# Designing an antibody against a Clostridium DUF4351 protein

The target is a DUF4351 domain-containing protein from Clostridium, or possibly one domain of it.

Target sequence: MGKAEEELRMTDLGKSLIQEEIEKRKAELLIKMLMQKFKKVSDEYKGKIKILPEETIELIATYIFELNSVEELEKYF

The binder is an antibody Fv with a heavy chain (HC) and a light chain (LC).

Starting design: VH: EVQLVESGGGLVQPGGSLRLSCAASGFTVSNYRIHWVRQAPGKGLEWVASIKSSQGSTYYADSVKGRFTISADTSKNTAYLQMNSLRAEDTAVYYCARTLFLTGLDYWGQGTLVTVSS VL: DIQMTQSPSSLSASVGDRVTITCRASQSIYFVLAWYQQKPGKAPKLLIYSADKLESGVPSRFSGSRSGTDFTLTISSLQPEDFATYYCQQHRYNPYTFGQGTKVEIK

Computed backbone of the complex, before any changes:
């Protein structure tokens, strides 16, 4: 494994860590929005939301006014 | 059992008006986005309008904007489509349907026929 | 407006065949796409929501998939009752738009 290959691998790791942090922050924001709207989100649902794909988190946030309860998210876990 | 029943279709002259009703049972209308979708004879599906009555949120297709008005009466659990200035190209079967969040149109009525002809 | 280009417009197949219908969105709609079945004289019926999720009560021979803006409905083993017209629909952006439909005829 050459030095150039190792440098590319390290750059890919850095991009992966940044993307993971962005997804974590978006999930945390969504949880705050859900708590504001519904007053409570169970620890079970918080855990499930944190591992959702970024695209899914963004769509849930976009359509949050269409939700009647947090339980309606079950179809997406 | 979730059910949607359309009514109010019929024959009308160009320039006339009709009001369609979508009576819902088995769910509360204000919890869902209610849609009207139409299908001209032998043609495909065309989305017309939607309402989320709990939020006063409405949207219209450009082809009907300014002529059609979607509304809901939560005490009657019913949505309406007021159709004014009707044209021949408005001839279609009109369906009402609902969505919840990202589900697509999971329940549909059986449709009501509107014919606009001289 | 988002155009949904559905293909083919019609097809004929035998009972037991694998049938594939495709839909392409003119721009990204994320996964906010549904597939409907419509039999003559009847209202459409939801088959697939959110691109790949099977609606309750729909036979498991139906499936959906997504690759970018390309969406696919697959019937793994066509049955006589699957004779119908199939529509895709995006509902990410207003106005909501349907594909033009695919008529599936059983040989």
């Amino acid at each position: 494994m050459g030095k150039a290959e190792e440098e590319l691998r390290m750059t890919d790791l850095g991009k992966s860590l940044i993307q993971e942090e962005i997804e974590k922050r978006k999930a945390e924001l969504l949880i705050k929005m859900l708590m504001q709207k519904f007053k409570k989100v169970s620890d079970e649902y918080k855990g499930k939301i944190k591992i959702l794909p970024e695209e899914t988190i963004e769509l849930i946030a976009t359509y949050i006014f269409e939700l009647n309860s947090v339980e309606e998210l079950e179809k997406y876990f | 059992e979730v059910q949607l029943v359309e009514s109010g279709g019929g024959l009308v002259q160009p320039g006339g008006s009709l009001r369609l009703s979508c009576a819902a049972s088995g769910f509360t209308v204000s919890n869902y986005r209610i849609h009207w979708v139409r299908q001209a004879p032998g043609k495909g599906l065309e989305w017309v309008a939607s309402i989320k009555s709990s939020q006063g949120s409405t949207y219209y297709a450009d082809s009907v904007k300014g002529r059609f008005t979607i509304s809901a009466d939560t005490s009657k659990n019913t949505a309406y489509l007021q159709m004014n200035s009707l044209r021949a190209e408005d001839t279609a079967v009109y369906y009402c349907a609902r969505t919840l969040f990202l589900t697509g149109l999971d329940y549909w009525g059986q449709g009501t026929l509107v014919t606009v002809s001289s | 407006d988002i155009q949904m280009t559905q293909s083919p417009s019609s097809l004929s197949a035998s009972v037991g065949d694998r049938v594939t219908i495709t839909c392409r969105a003119s721009q990204s709609i994320y996964f906010v796409l549904a597939w409907y079945q419509q039999k003559p004289g009847k209202a459409p019926k939801l088959l697939i929501y959110s691109a790949d999720k099977l609606e309750s009560g729909v036979p498991s021979r139906f499936s959906g998939s997504r690759s970018g803006t390309d969406f696919t409905l697959t019937i793994s083993s066509l049955q006589p009752e699957d004779f119908a017209t199939y529509y895709c629909q995006q509902h990410r952006y207003n106005p909501y738009t349907f594909g033009q439909g695919t008529k599936v005829e059983i040989k």

The site is mostly helical, running from E55 to Y76, with L67 and N68 in a loop. Numbering is sequential along each chain, not by an antibody scheme. Binder residues carry HC or LC, and unlabelled residues are the target's.

All structures and binding outcomes here are computed, not measured. Each mutant is made from, and compared with, the current lead, initially the starting design.

## The flanks, at L59 and F65

What follows from Y to A at LC position 30 with R to M at LC position 92?

Prediction: Binding is weaker, so the starting design stays. LC Y30 lies against E55 and L59, while LC R92 touches L59 and hydrogen-bonds to Y63 through its backbone. The mutant has no reliable pose to explain the loss.

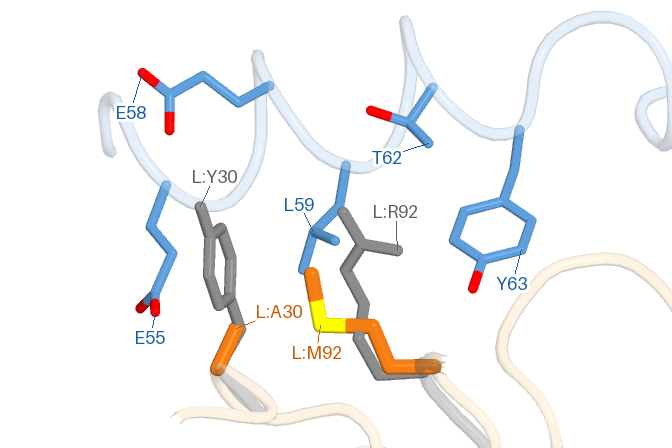
LC Y30A and R92M near E55, L59 and Y63, with old side chains gray, new ones orange and target residues blue. The close-ups each come from a single predicted structure, whose polar contacts are dashed; the text follows the consensus of the predictions, so the two can differ.

How does K to F at HC position 52 fare?

Prediction: It strengthens binding, and this mutant becomes the current lead. The lysine only grazes F65, E66 and N68, whereas phenylalanine packs against F65 and E66. The ring probably covers this partly aromatic surface better.

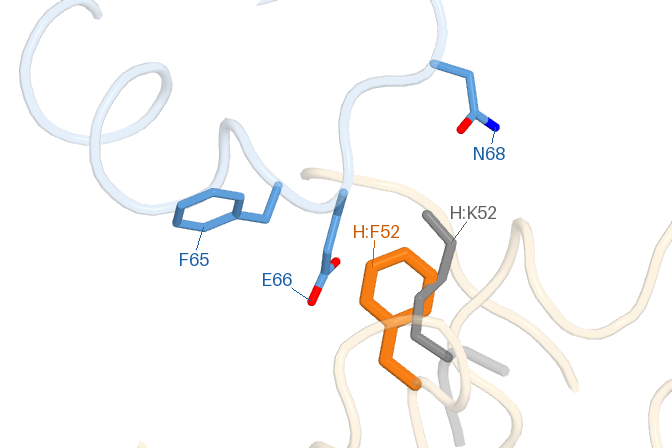
HC K52F near F65, E66 and N68.

## The face around L59, Y63 and Y76

What does L to K at HC position 102 do?

Prediction: Binding is much weaker, and the lead stands. The leucine sits against L59, Y63 and Y76. No dependable pose emerges for lysine, but burying a charge among these side chains is likely costly.

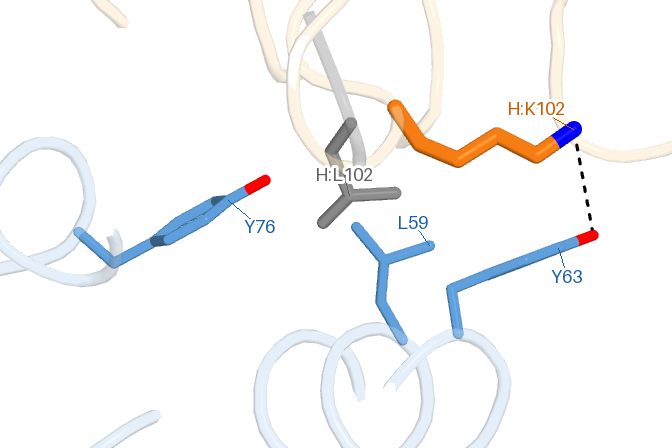
HC L102K near L59, Y63 and Y76.

What about R to Y at LC position 92?

Prediction: The mutant binds worse and is dropped. Tyrosine packs against L59 and Y63, but the backbone hydrogen bond to Y63 disappears, as does LC F31's contact with Y76. The added packing apparently does not compensate.

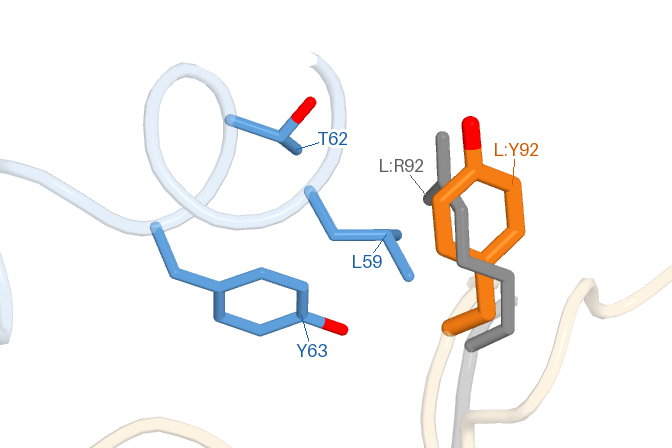
LC R92Y near L59, T62 and Y63.

## From E55 to E72

What happens with Y to A at LC position 30 and F to P at LC position 31?

Prediction: The pair is deleterious and is not kept. LC A30 retains E55 but loses L59, and LC P31 touches E55 and L59 where the phenylalanine reached T56, L59 and Y76. Light-chain hydrogen bonds to Y63 and Y76 also go, and new heavy-chain contacts seem not to make up the difference.

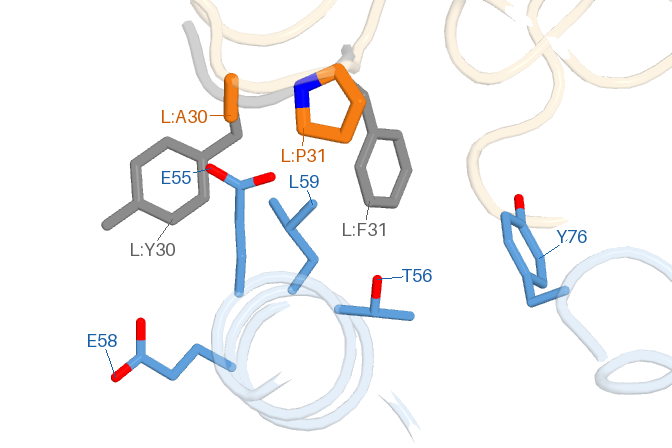
LC Y30A and F31P near E55, T56, L59 and Y76.

How does L to Q at HC position 100 compare?

Prediction: It is neutral, so the lead is unchanged. The leucine merely brushes E66, N68 and E72, while glutamine hydrogen-bonds to E72. That bond may only repay the cost of shedding water.

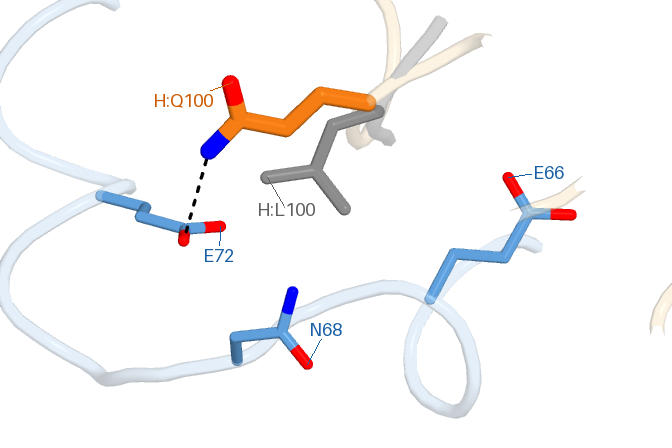
HC L100Q near E66, N68 and E72.

What is the effect of V to Y at LC position 32?

Prediction: Binding weakens greatly, and valine stays. It rests against L59, perhaps in a space too tight for a ring, though the mutant gives no trustworthy pose to confirm this.

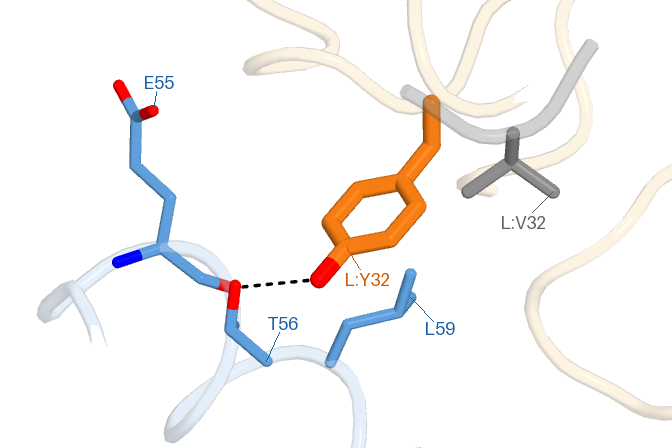
LC V32Y near E55, T56 and L59.

## The central patch and its rim

What comes of F to Y at HC position 101 with H to W at LC position 91?

Prediction: This is a far poorer binder and is discarded. HC F101 nestles among I60, Y63, L67, L73 and Y76, and the backbone of LC H91 bonds to Y63. A buried hydroxyl or a bulkier ring could be responsible, but the mutant cannot be placed reliably.

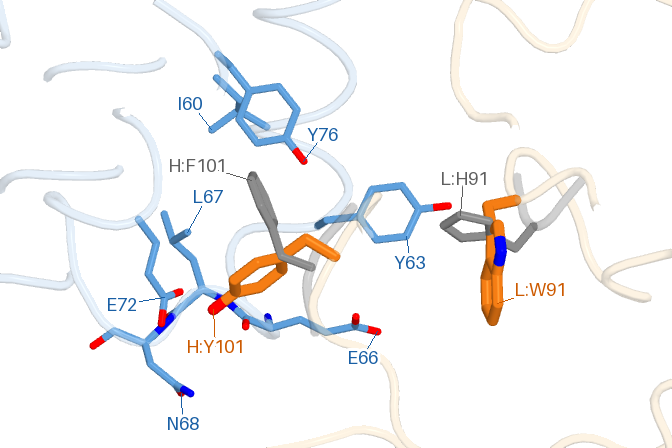
HC F101Y and LC H91W laid onto the earlier design's pose, near I60, Y63, L67 and Y76.

How does the HC respond to Q to M at position 55, F to K at 101 and T to I at 103?

Prediction: The mutant binds far worse, leaving the lead in place. HC Q55 touches F65, and HC T103 skims K75 and Y76. Charging the nonpolar site of HC F101 is a plausible cause, but no replacement is isolated and no pose is dependable.

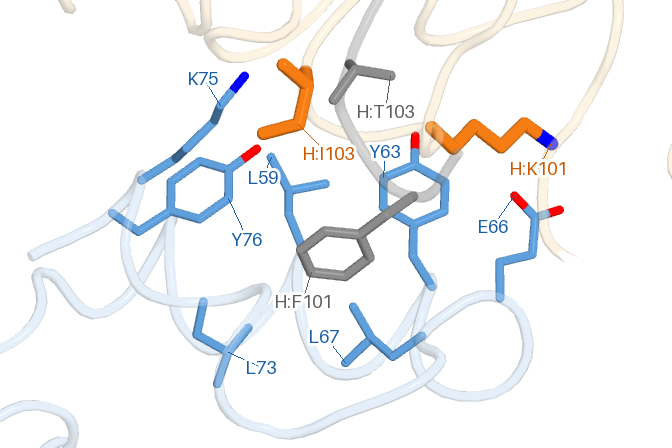
HC F101K and T103I near Y63, L67, L73, K75 and Y76.

What about L to M at HC position 102, T to D at HC position 103 and R to H at LC position 92?

Prediction: Binding is stronger, and all three enter the current lead. HC M102 keeps the leucine's contacts, adding I60 and a backbone hydrogen bond to Y76. HC D103 turns a glancing contact into a salt bridge with K75 and a hydrogen bond to Y76. LC H92 gives up L59 but packs against Y63 and hydrogen-bonds to it. Any of them may contribute.

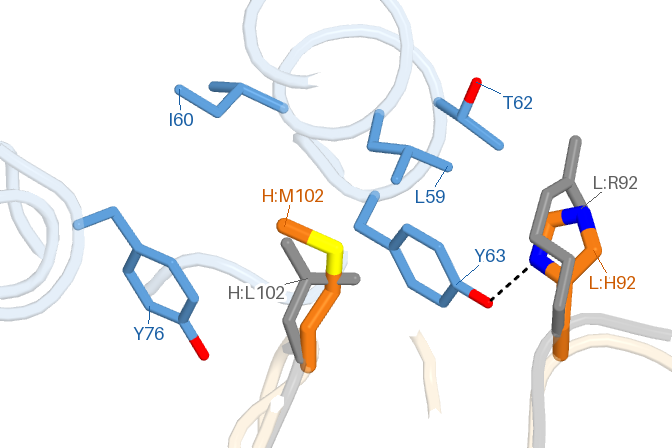
HC L102M and LC R92H near L59, I60, Y63 and Y76.

## Along the helix from E55 to Y63

What does Y to F at LC position 30 do?

Prediction: Binding is about the same, and the lead keeps tyrosine. Both rings lie against E55 and L59, suggesting that the hydroxyl adds little.

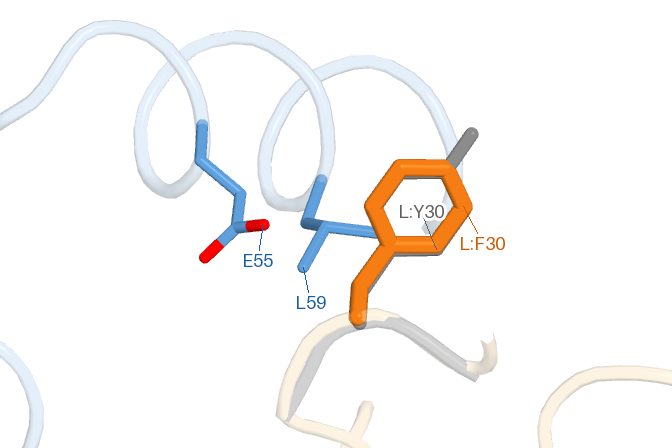
LC Y30F near E55 and L59.

What follows from F to Y at HC position 52, F to I at HC position 101 and V to T at LC position 32?

Prediction: The set is strongly deleterious and is dropped. HC Y52 gains hydrogen bonds to E66 and N68, and LC T32 still touches L59. HC I101, however, keeps only Y63 and L67, losing I60, E66, L73 and Y76. An underfilled patch is the likeliest explanation.

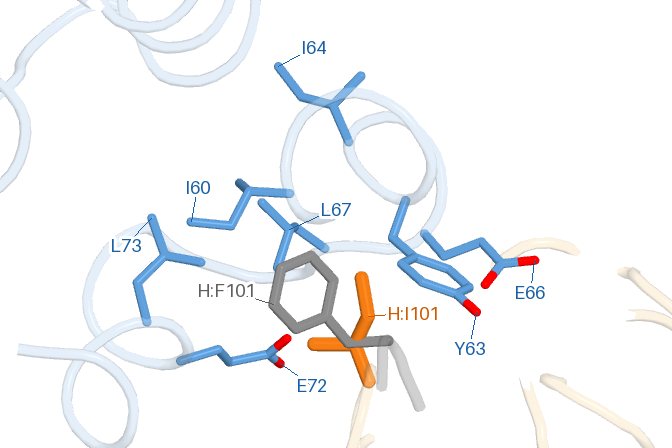
HC F101I near I60, Y63, E66, L67 and L73.

How does the HC fare with N to A at position 31, F to K at 101 and D to T at 103?

Prediction: Binding is far weaker, so nothing carries forward. The backbone of HC N31 bonds to N68 in the lead. No convincing pose remains, but charging the central patch and removing K75's acidic partner could both hurt.

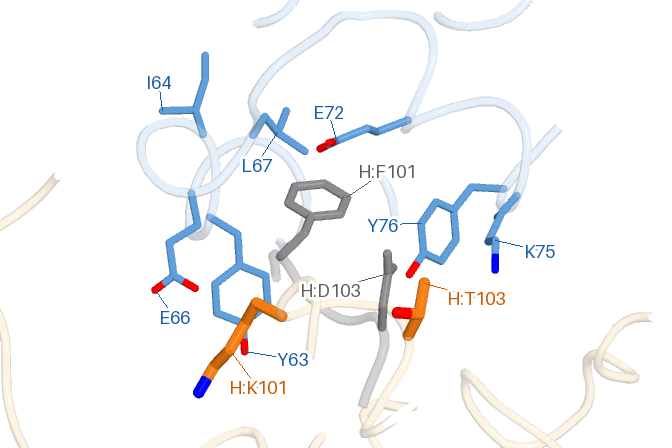
HC F101K and D103T near Y63, L67, K75 and Y76.

What happens in the LC with V to L at position 32 and H to W at 91?

Prediction: The mutant is a much poorer binder, and the lead holds. LC V32 meets L59, while LC H91 hardly reaches Y63. Both replacements add bulk, so crowding is possible, though the pose is too uncertain to tell.

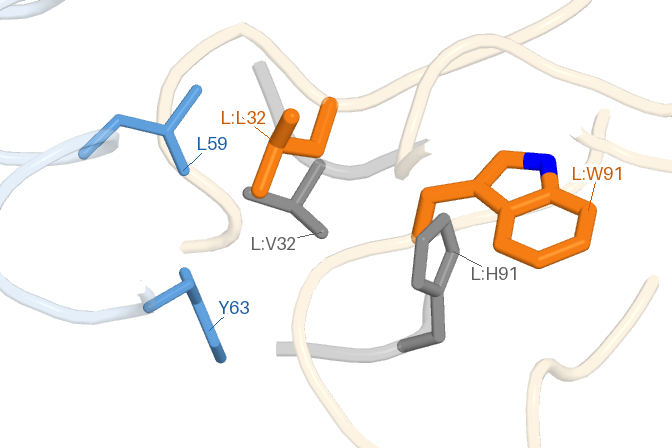
LC V32L and H91W near L59 and Y63.

## Around N68, E72 and K75

What is the effect in the HC of Y to N at position 32, R to N at 33 and D to P at 103?

Prediction: They weaken binding sharply and are not kept. HC position 32 stays marginal to N68. HC N33 trades a salt bridge with E66 for hydrogen bonds to the E66 backbone and N68. HC P103 touches K75 but loses both that salt bridge and the bond to Y76. Losing two charge pairs probably outweighs the new bonds.

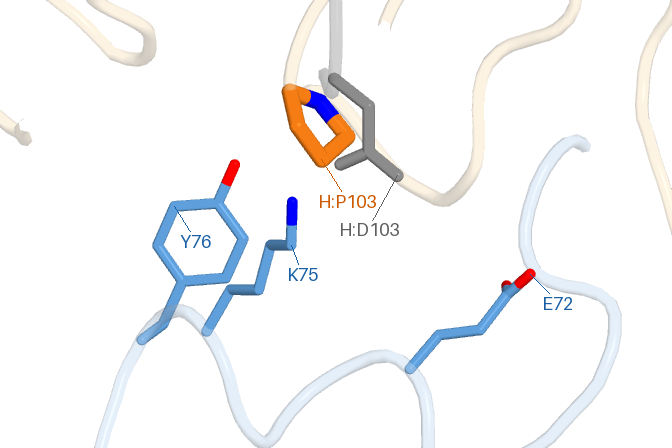
HC D103P near E72, K75 and Y76.

What about L to F at HC position 100, M to Q at HC position 102 and Y to F at LC position 30?

Prediction: The mutant binds much worse and is set aside, with no reliable pose. The LC replacement is neutral alone, so suspicion falls on extra bulk beside E66 and N68, or a polar amide where methionine meets L59, I60, Y63 and Y76.

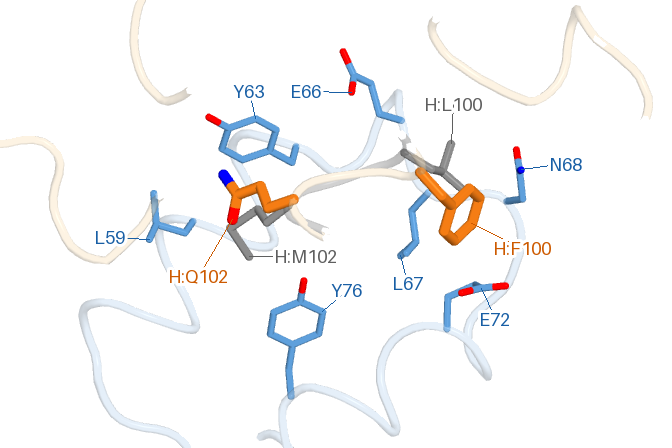
HC L100F and M102Q laid onto the earlier design's pose, near L59, Y63, E66, N68 and Y76.

What comes of L to Q at HC position 100 with Y to P at LC position 30?

Prediction: The pair is beneficial and becomes the current lead. HC Q100 exchanges packing against E66 and N68 for a hydrogen bond to E72. LC P30 keeps L59 but releases E55, which now bonds to the backbone of LC F31. Proline may help shape this loop, but it is never tested alone, and glutamine's neutral result comes from an earlier lead.

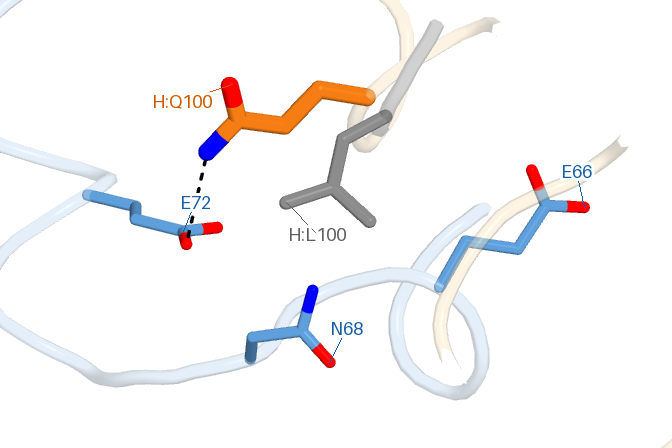
HC L100Q near E66, N68 and E72.

## What the target wants

That mutant is the best design overall, carrying HC F52, Q100, M102 and D103 with LC P30 and H92. It is predicted to bind far better than the starting design, with moderate confidence in the modelled interface.

Final design: VH: EVQLVESGGGLVQPGGSLRLSCAASGFTVSNYRIHWVRQAPGKGLEWVASIFSSQGSTYYADSVKGRFTISADTSKNTAYLQMNSLRAEDTAVYYCARTQFMDGLDYWGQGTLVTVSS VL: DIQMTQSPSSLSASVGDRVTITCRASQSIPFVLAWYQQKPGKAPKLLIYSADKLESGVPSRFSGSRSGTDFTLTISSLQPEDFATYYCQQHHYNPYTFGQGTKVEIK

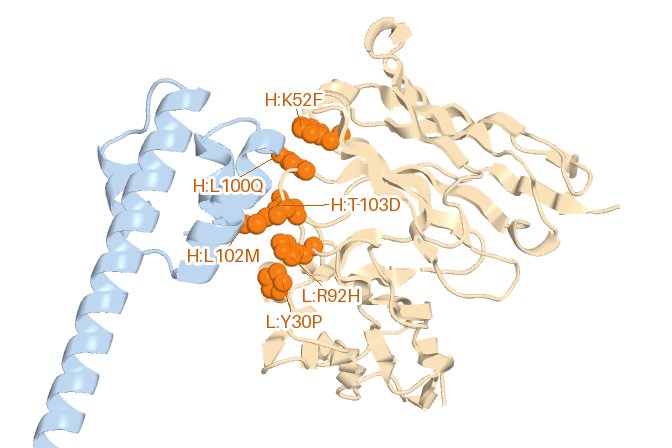
The final complex, with the target pale blue, the binder pale orange and side chains that differ from the start as orange spheres.

The predictions favor a nonpolar core, with phenylalanine at HC 101 among I60, Y63, L67, L73 and Y76, and methionine or leucine at HC 102. Beside it they favor phenylalanine at HC 52 against F65 and E66, and a small valine at LC 32 against L59. LC F31 is retained along the same helix, while LC 30 needs no aromatic ring.

Around the rim, the favored design pairs charges: HC R33 with E66, HC D103 with K75 and LC R66 with E55. It also offers hydrogen bonds from HC Q100 to E72 and LC H92 to Y63, although none of these polar contacts is shown to help by itself.

The predictions argue most directly against lysine at HC 102 and tyrosine at LC 32 or 92. Replacing HC F101, putting tryptophan at LC 91 and removing salt bridges also look unfavorable, though that evidence comes only from combined replacements.